Client: What is the target, and where does the binder sit on it?

Consultant: It is the small subunit of acetolactate synthase from a Nitrososphaeria archaeon, possibly just one domain of it. The site spans a helix, the loop after it and neighboring strands.

Client: Here is the target sequence: MARYQLQLLLSSQPEALAKLFLLIRQGRLSLLEANVKQEESGVFRAELLIDGRVEKINWLINKLMFYPYFKKIEPTPIEVS

And here is the starting design, an 81-residue minibinder: SEEDEELFERLLKKGVAIYKRGEEEEDEEEILELAKKMVSFLARKFGLSEIKAQVLLRAIVVLKADPNNKEAREAFESILQ

Predicted structure:
């Protein structure tokens, strides 16, 4: 089990957020925190704290790889001691 | 290897085409396998974790489609700097 913070920049279309949360559900990842704020015109900044198997986190990122809604995907591992 | 690099470039053209089309691709298994192969190549070539290779791949795809994308350029430089 691993914990990651995902920092994402998305288009401001609600469909992008809906797709993101749908994939988190499909991967059976635990969503511990979600902060979403609209910043500049046409951009949402989302910060998610997720727990799950590393393979499922990698699966999530691969699923999003070619989606044009996501301008940036930046995962950061979180140490759990 | 040189064969792996040629394969990567062909796969990259496919990924960029999918990204530019802006629609969710119906053949999700093919897309997932495409992403896995490209990520594996980048991880080996640059000595990156799978997650960092995924971030790099996403940045490369976005930059090929939109060379002036600031978020993608920052991600690219963050991984390879």
């Amino acid at each position: 089990m691993a914990r990651y913070q995902l920092q994402l920049l998305l288009s401001s279309q609600p469909e992008a957020l809906a797709k993101l949360f749908l994939l988190i559900r499909q991967g059976r990842l635990s969503l511990l925190e979600a902060n979403v704020k609209q910043e500049e015109s046409g951009v949402f900044r989302a910060e998610l704290l997720i727990d799950g198997r590393v393979e499922k986190i990698n699966w999530l990122i691969n699923k999003l790889m070619f989606y044009p809604y996501f301008k940036k995907i930046e995962p950061t591992p979180i140490e759990v001691s | 290897s040189e064969e792996d690099e040629e394969l990567f470039e062909r796969l990259l053209k496919k990924g960029v085409a999918i990204y530019k089309r802006g629609e969710e691709e119906e053949d999700e298994e093919e897309i997932l396998e495409l992403a896995k192969k490209m990520v594996s190549f980048l991880a080996r070539k640059f000595g990156l974790s799978e997650i960092k290779a995924q971030v790099l791949l996403r940045a490369i795809v976005v930059l090929k489609a939109d060379p002036n994308n600031k978020e993608a350029r920052e991600a690219f430089e963050s991984i390879l700097q």

Consultant: The binder's first three helices gather around the target's Met65 and Phe66, with polar contacts to its Asn58, Asn62 and Lys63 alongside. All structures and binding outcomes here are computed estimates, and none has been measured.

Client: Say whether Lys36Glu/Leu57Arg/Glu71Ala in the binder raises binding.

Consultant: It doesn't; predicted binding falls, and no reliable pose emerges. In the starting design, Lys36 grazes the target's Asn62, Leu57 rests on its Met65, and Glu71 lies against its Leu9 and Lys72. A charge beside methionine or the shortening at 71 could hurt, but their effects can't be separated here.

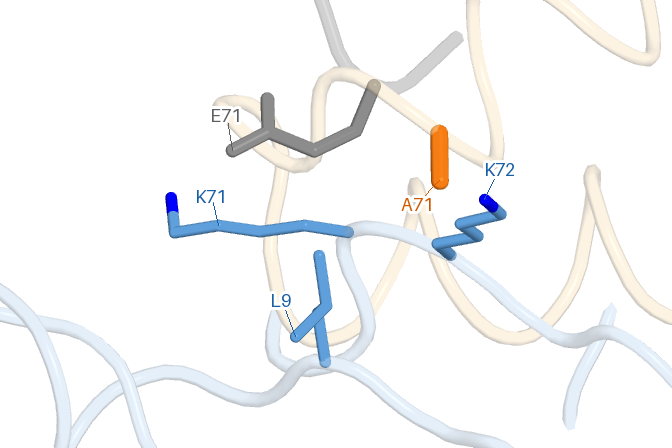
Glu71Ala overlaid on the earlier pose, with the old side chain gray, the new one orange and target Leu9, Lys71 and Lys72 blue. Each close-up shows one of several predicted models, with close polar atoms joined by dashes; some don't hold up in repeat predictions, and the text doesn't count them.

Client: Would you expect Ile51Val/Gln54His/Leu57Trp to help this binder engage the target?

Consultant: No, it should hinder engagement, and the binder's placement becomes uncertain. Ile51 covers the target's Tyr4 and Pro75, while Gln54 hydrogen-bonds to its Asn58 backbone and Asn62. Valine offers less surface, histidine may miss those bonds, and tryptophan may crowd the target's Met65. Any could contribute.

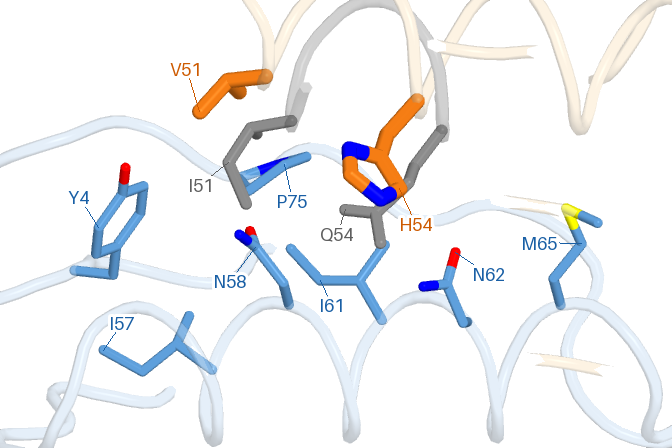
Gln54His and Ile51Val with target Tyr4, Asn58, Ile61, Asn62, Met65 and Pro75.

Client: Is binding worse or better with Glu28Ser/Arg58Leu?

Consultant: Worse, by prediction, with no dependable pose. Glu28 forms a salt bridge with the target's Lys63, and Arg58 hydrogen-bonds to the target backbone at Leu64, Met65, Tyr67 and Phe70. Serine has no charge and leucine's side chain cannot donate hydrogen bonds, so both interactions are presumably lost.

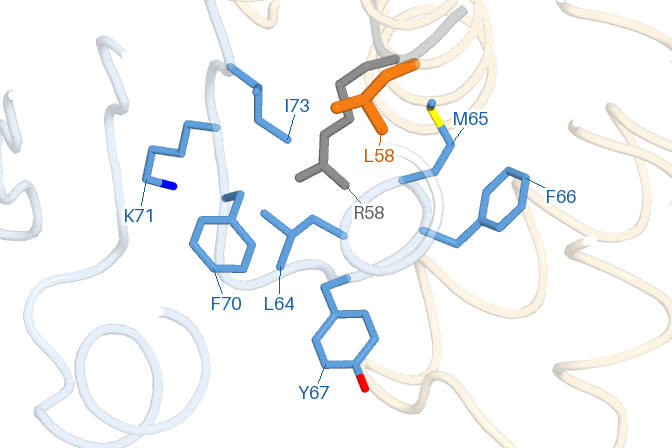
Arg58Leu overlaid on the earlier pose, near target Leu64, Met65, Tyr67 and Phe70.

Client: Say whether Ala35Glu/Leu57Gln raises binding.

Consultant: It doesn't; it lowers modelled binding and leaves the complex poorly defined. Ala35 sits against the target's Asn62 and Met65, and Leu57 shares that methionine. Both replacements bring polar groups to a greasy contact, and glutamate also needs more room than alanine.

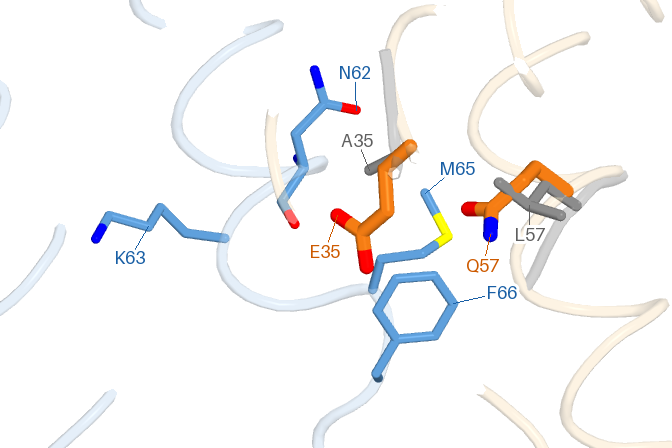
Ala35Glu and Leu57Gln overlaid on the earlier pose, near target Asn62, Lys63, Met65 and Phe66.

Client: Would you expect Leu57Tyr alone to help?

Consultant: No, it should hinder binding, and no convincing pose is found. With a single mutation, the cause lies at position 57. I infer that a large, rigid ring fits badly where leucine meets the target's Met65.

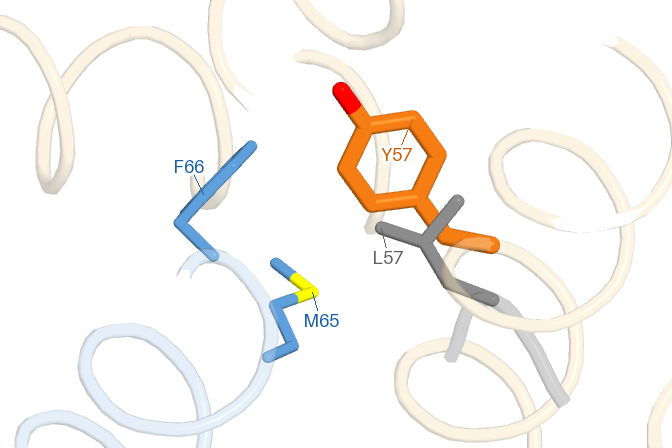
Leu57Tyr beside target Met65 and Phe66.

Client: Is binding worse or better with Arg58Lys?

Consultant: Far better in the prediction, making this the best design so far. Lysine keeps arginine's backbone hydrogen bonds and its packing on the target's Met65 and Phe70. Elsewhere, binder Val62 meets target Lys71, and binder Glu71 trades target Lys72 for a salt bridge with target Arg45. Binder Ile31 loses its packing on target Phe66. These modest shifts don't clearly explain so large a gain.

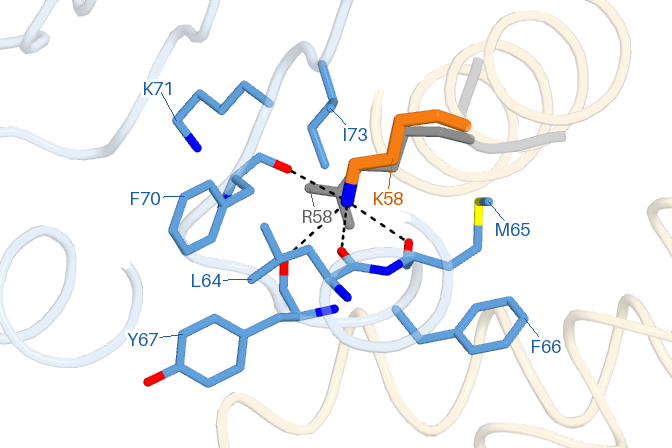
Arg58Lys with target Leu64, Met65, Tyr67 and Phe70.

Client: Keeping Lys58, say whether Tyr19Phe raises binding.

Consultant: It doesn't; predicted binding is about flat, so Tyr19 stays. Either ring lies against the target's Phe66, Tyr67 and Pro68, which suggests that the ring does the work and the hydroxyl adds little.

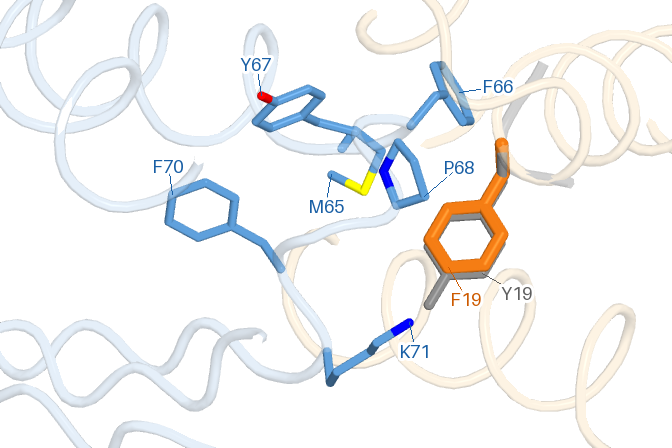
Tyr19Phe with target Phe66, Tyr67 and Pro68.

Client: Would you expect Leu57Arg by itself to help?

Consultant: No, it should hinder engagement severely, and the binder has no settled position. Leucine gives the target's Met65 a nonpolar partner. Arginine is longer and charged, and probably costly to bury there.

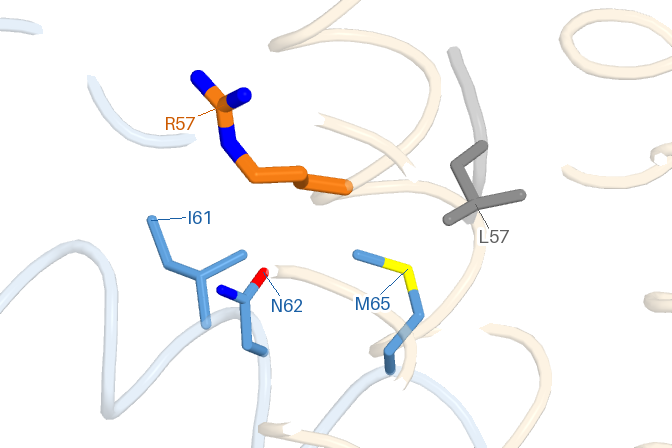
Leu57Arg overlaid on the earlier pose, near target Ile61, Asn62 and Met65.

Client: Is binding worse or better with Gly22Arg/Glu50Asp/Val55Ala?

Consultant: Predicted to be far worse, without a trustworthy pose. Gly22, in a binder loop, brushes the target's Pro68, Glu50 hydrogen-bonds to its Asn58, and Val55 skims its strand from Ile73 to Pro75. Arginine may strain the loop, aspartate may fall short, and alanine covers less, but none can be singled out.

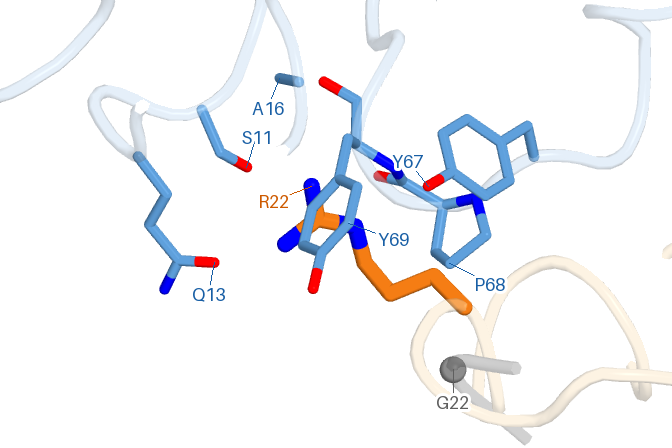
Gly22Arg overlaid on the earlier pose, near target Tyr67, Pro68 and Tyr69.

Client: Say whether Leu34Ala/Lys58Leu raises binding.

Consultant: It doesn't; computed binding drops sharply and the pose is unresolved. Leu34 helps enclose the target's Phe66, which alanine would struggle to reach. Leucine at 58 again cannot bond to the target backbone, though it again comes with another mutation that may share the blame.

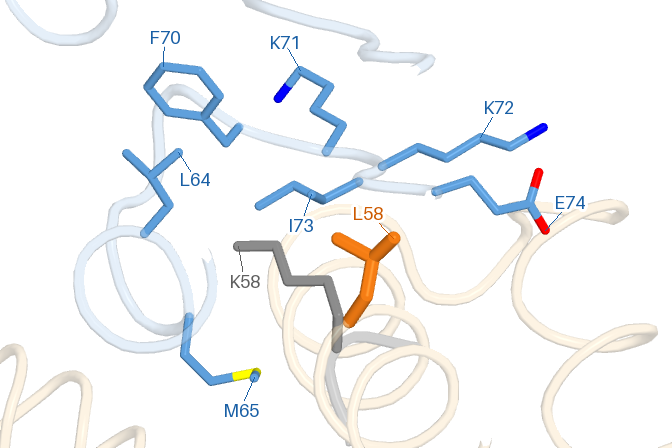
Lys58Leu overlaid on the earlier pose, near target Leu64, Met65, Phe70 and Ile73.

Client: Would you expect Ile31Asn/Leu57Ala to help?

Consultant: Yes, it should help, and added to Lys58 it gives the best design so far. Ile31 only grazes the target's Asn62 and Phe66, and asparagine still brushes Phe66. Ala57 keeps leucine's contact with target Met65, although binder Gln54 loses its own. A smaller residue may let the helix settle more comfortably, but neither mutation can take the credit alone.

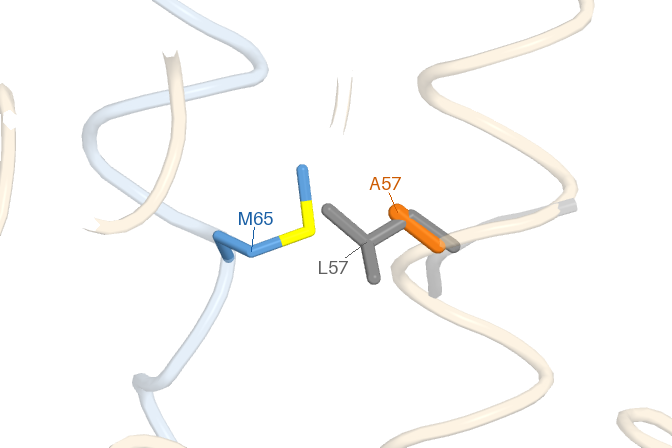
Leu57Ala beside target Met65.

Client: On that design, is binding worse or better with Lys58Arg?

Consultant: Neither; the prediction is essentially unchanged, so lysine stays. Arginine makes the same backbone bonds and packs on the target's Phe70 and Ile73 instead of Met65 and Phe70. Binder Gln54 regains target Met65, and binder Glu71 regains target Lys72. Lysine's earlier advantage therefore seems to depend on the surrounding sequence.

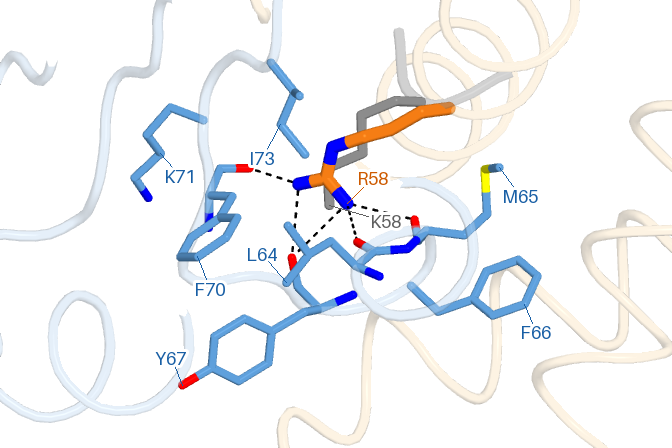
Lys58Arg with target Leu64, Met65, Tyr67, Phe70 and Ile73.

Client: Say whether Gln54Leu raises binding.

Consultant: It doesn't; it greatly lowers predicted binding, and no credible pose remains. Gln54 leans on the target's Asn58 and Ile61 while hydrogen-bonding to the Asn58 backbone and Asn62. Leucine is similar in size but has no amide, so those bonds are probably what matters.

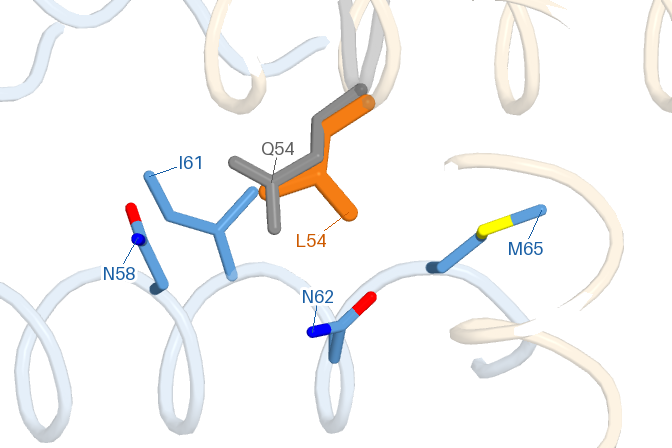
Gln54Leu with target Asn58, Ile61, Asn62 and Met65.

Client: Would you expect Ile51Phe/Ala57Pro to help?

Consultant: No, it should hinder engagement badly, leaving the docking uncertain. Ile51 rests on the target's Pro75 and Ala57 on its Met65. Phenylalanine may be too bulky, and proline tends to disrupt a helix, here the one that also carries binder Gln54 and Lys58.

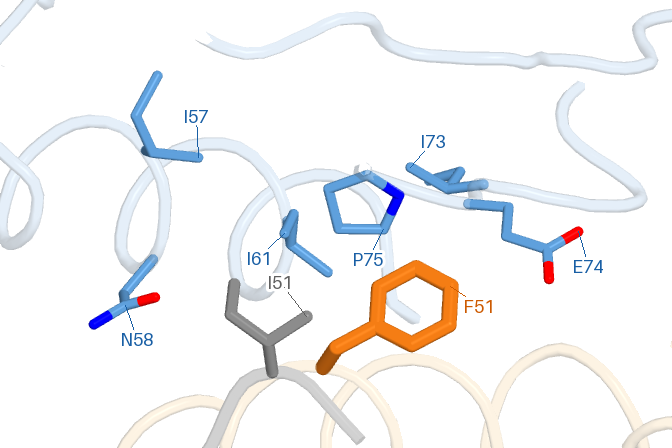
Ile51Phe overlaid on the earlier pose, near target Ile61, Ile73 and Pro75.

Client: Is binding worse or better with Gly15Ala?

Consultant: Far worse, as modelled. Gly15, in the binder's first helix, only just reaches the target's Phe66, whereas alanine packs against it. That added contact doesn't explain the loss by itself. Perhaps glycine leaves room for the ring, and even a methyl group crowds it.

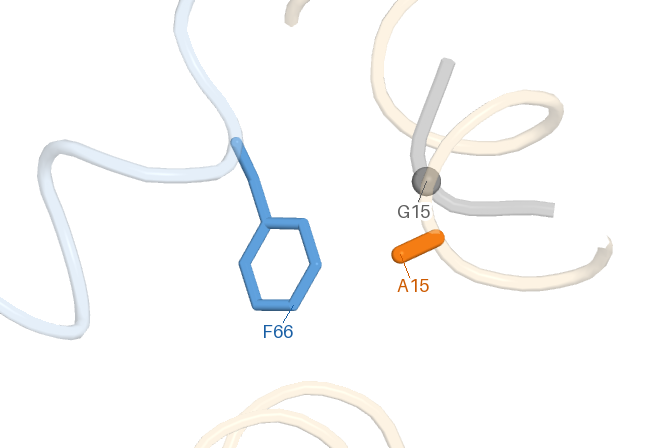
Gly15Ala beside target Phe66.

Client: Say whether Glu24Val/Lys58Arg/Leu80Ile raises binding.

Consultant: It does in the prediction, and this becomes the best design so far. Binder Glu24, initially hydrogen-bonded to the target's Tyr67, has no stable target contact by now, while valine packs on the target's Phe66 and Tyr67. Arg58 keeps the backbone bonds and packs on target Ile73 in place of Met65 and Phe70. Binder Gln54 and Glu71 again recover target Met65 and Lys72, respectively. Neither residue at 80 steadily touches the target. Since Lys58Arg alone is neutral, Val24 is a plausible source of the gain, though it is never tried alone.

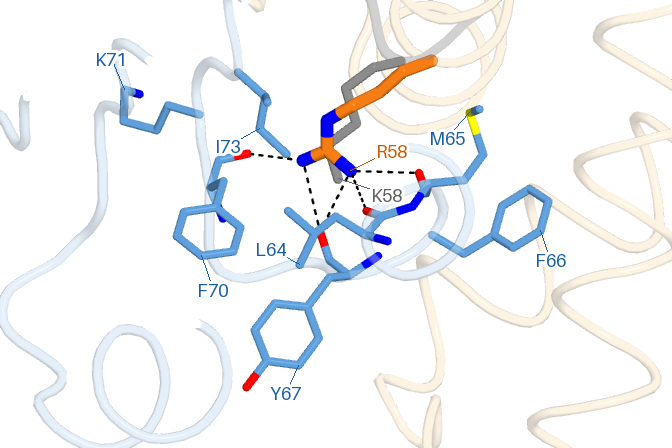
Lys58Arg with target Leu64, Met65, Tyr67, Phe70 and Ile73.

Client: With those carried forward, would you expect Arg58Pro to help?

Consultant: No, it should hinder engagement drastically, and no firm pose is found. Proline cannot replace arginine's bonds to the target backbone, and it probably distorts the binder's third helix too.

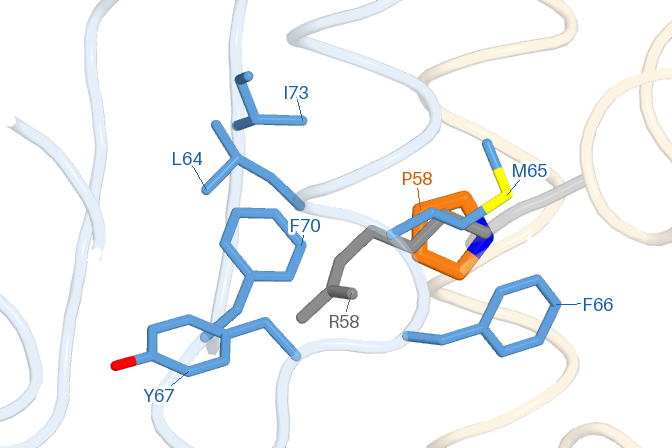
Arg58Pro with target Leu64, Met65, Tyr67, Phe70 and Ile73.

Client: Which design is best overall?

Consultant: The one carrying Glu24Val/Ile31Asn/Leu57Ala/Leu80Ile, with position 58 back at its original arginine. It is predicted to bind far better than the start, and its interface is modelled with confidence.

Its sequence is: SEEDEELFERLLKKGVAIYKRGEVEEDEEENLELAKKMVSFLARKFGLSEIKAQVLARAIVVLKADPNNKEAREAFESIIQ

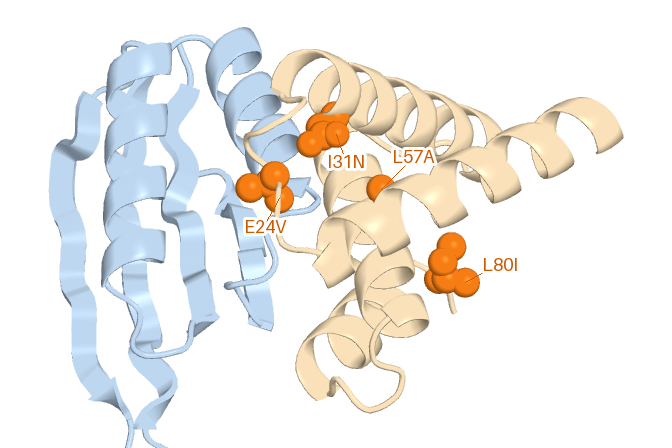
The whole final complex, with the target pale blue, the binder pale orange and side chains that differ from the start as orange spheres.

Client: What does this target want from a binder?

Consultant: The predictions favor a mostly nonpolar cradle for the target's Phe66, here built from binder residues including Ile18, Tyr19, Val24, Leu34, Ala35, Met38 and Val61. They favor glycine at binder position 15 and accept tyrosine or phenylalanine at 19. Beside the target's Met65, position 57 does best with a compact nonpolar residue: leucine works, and alanine features in the best designs.

They also favor polar anchors on the binder's third helix. Position 58 wants lysine or arginine, long and positively charged, to reach the backbone carbonyls where the target's helix ends. Position 54 wants glutamine, bonding to the target's Asn58 and Asn62. Binder Glu28, Glu50 and Ile51 meet target Lys63, Asn58 and Pro75, respectively, though their individual worth is untested.

The predictions argue against bulk or charge at 57, even a methyl group at 15, proline in the third helix, and swapping the hydrogen-bonding side chains at 54 or 58 for nonpolar ones.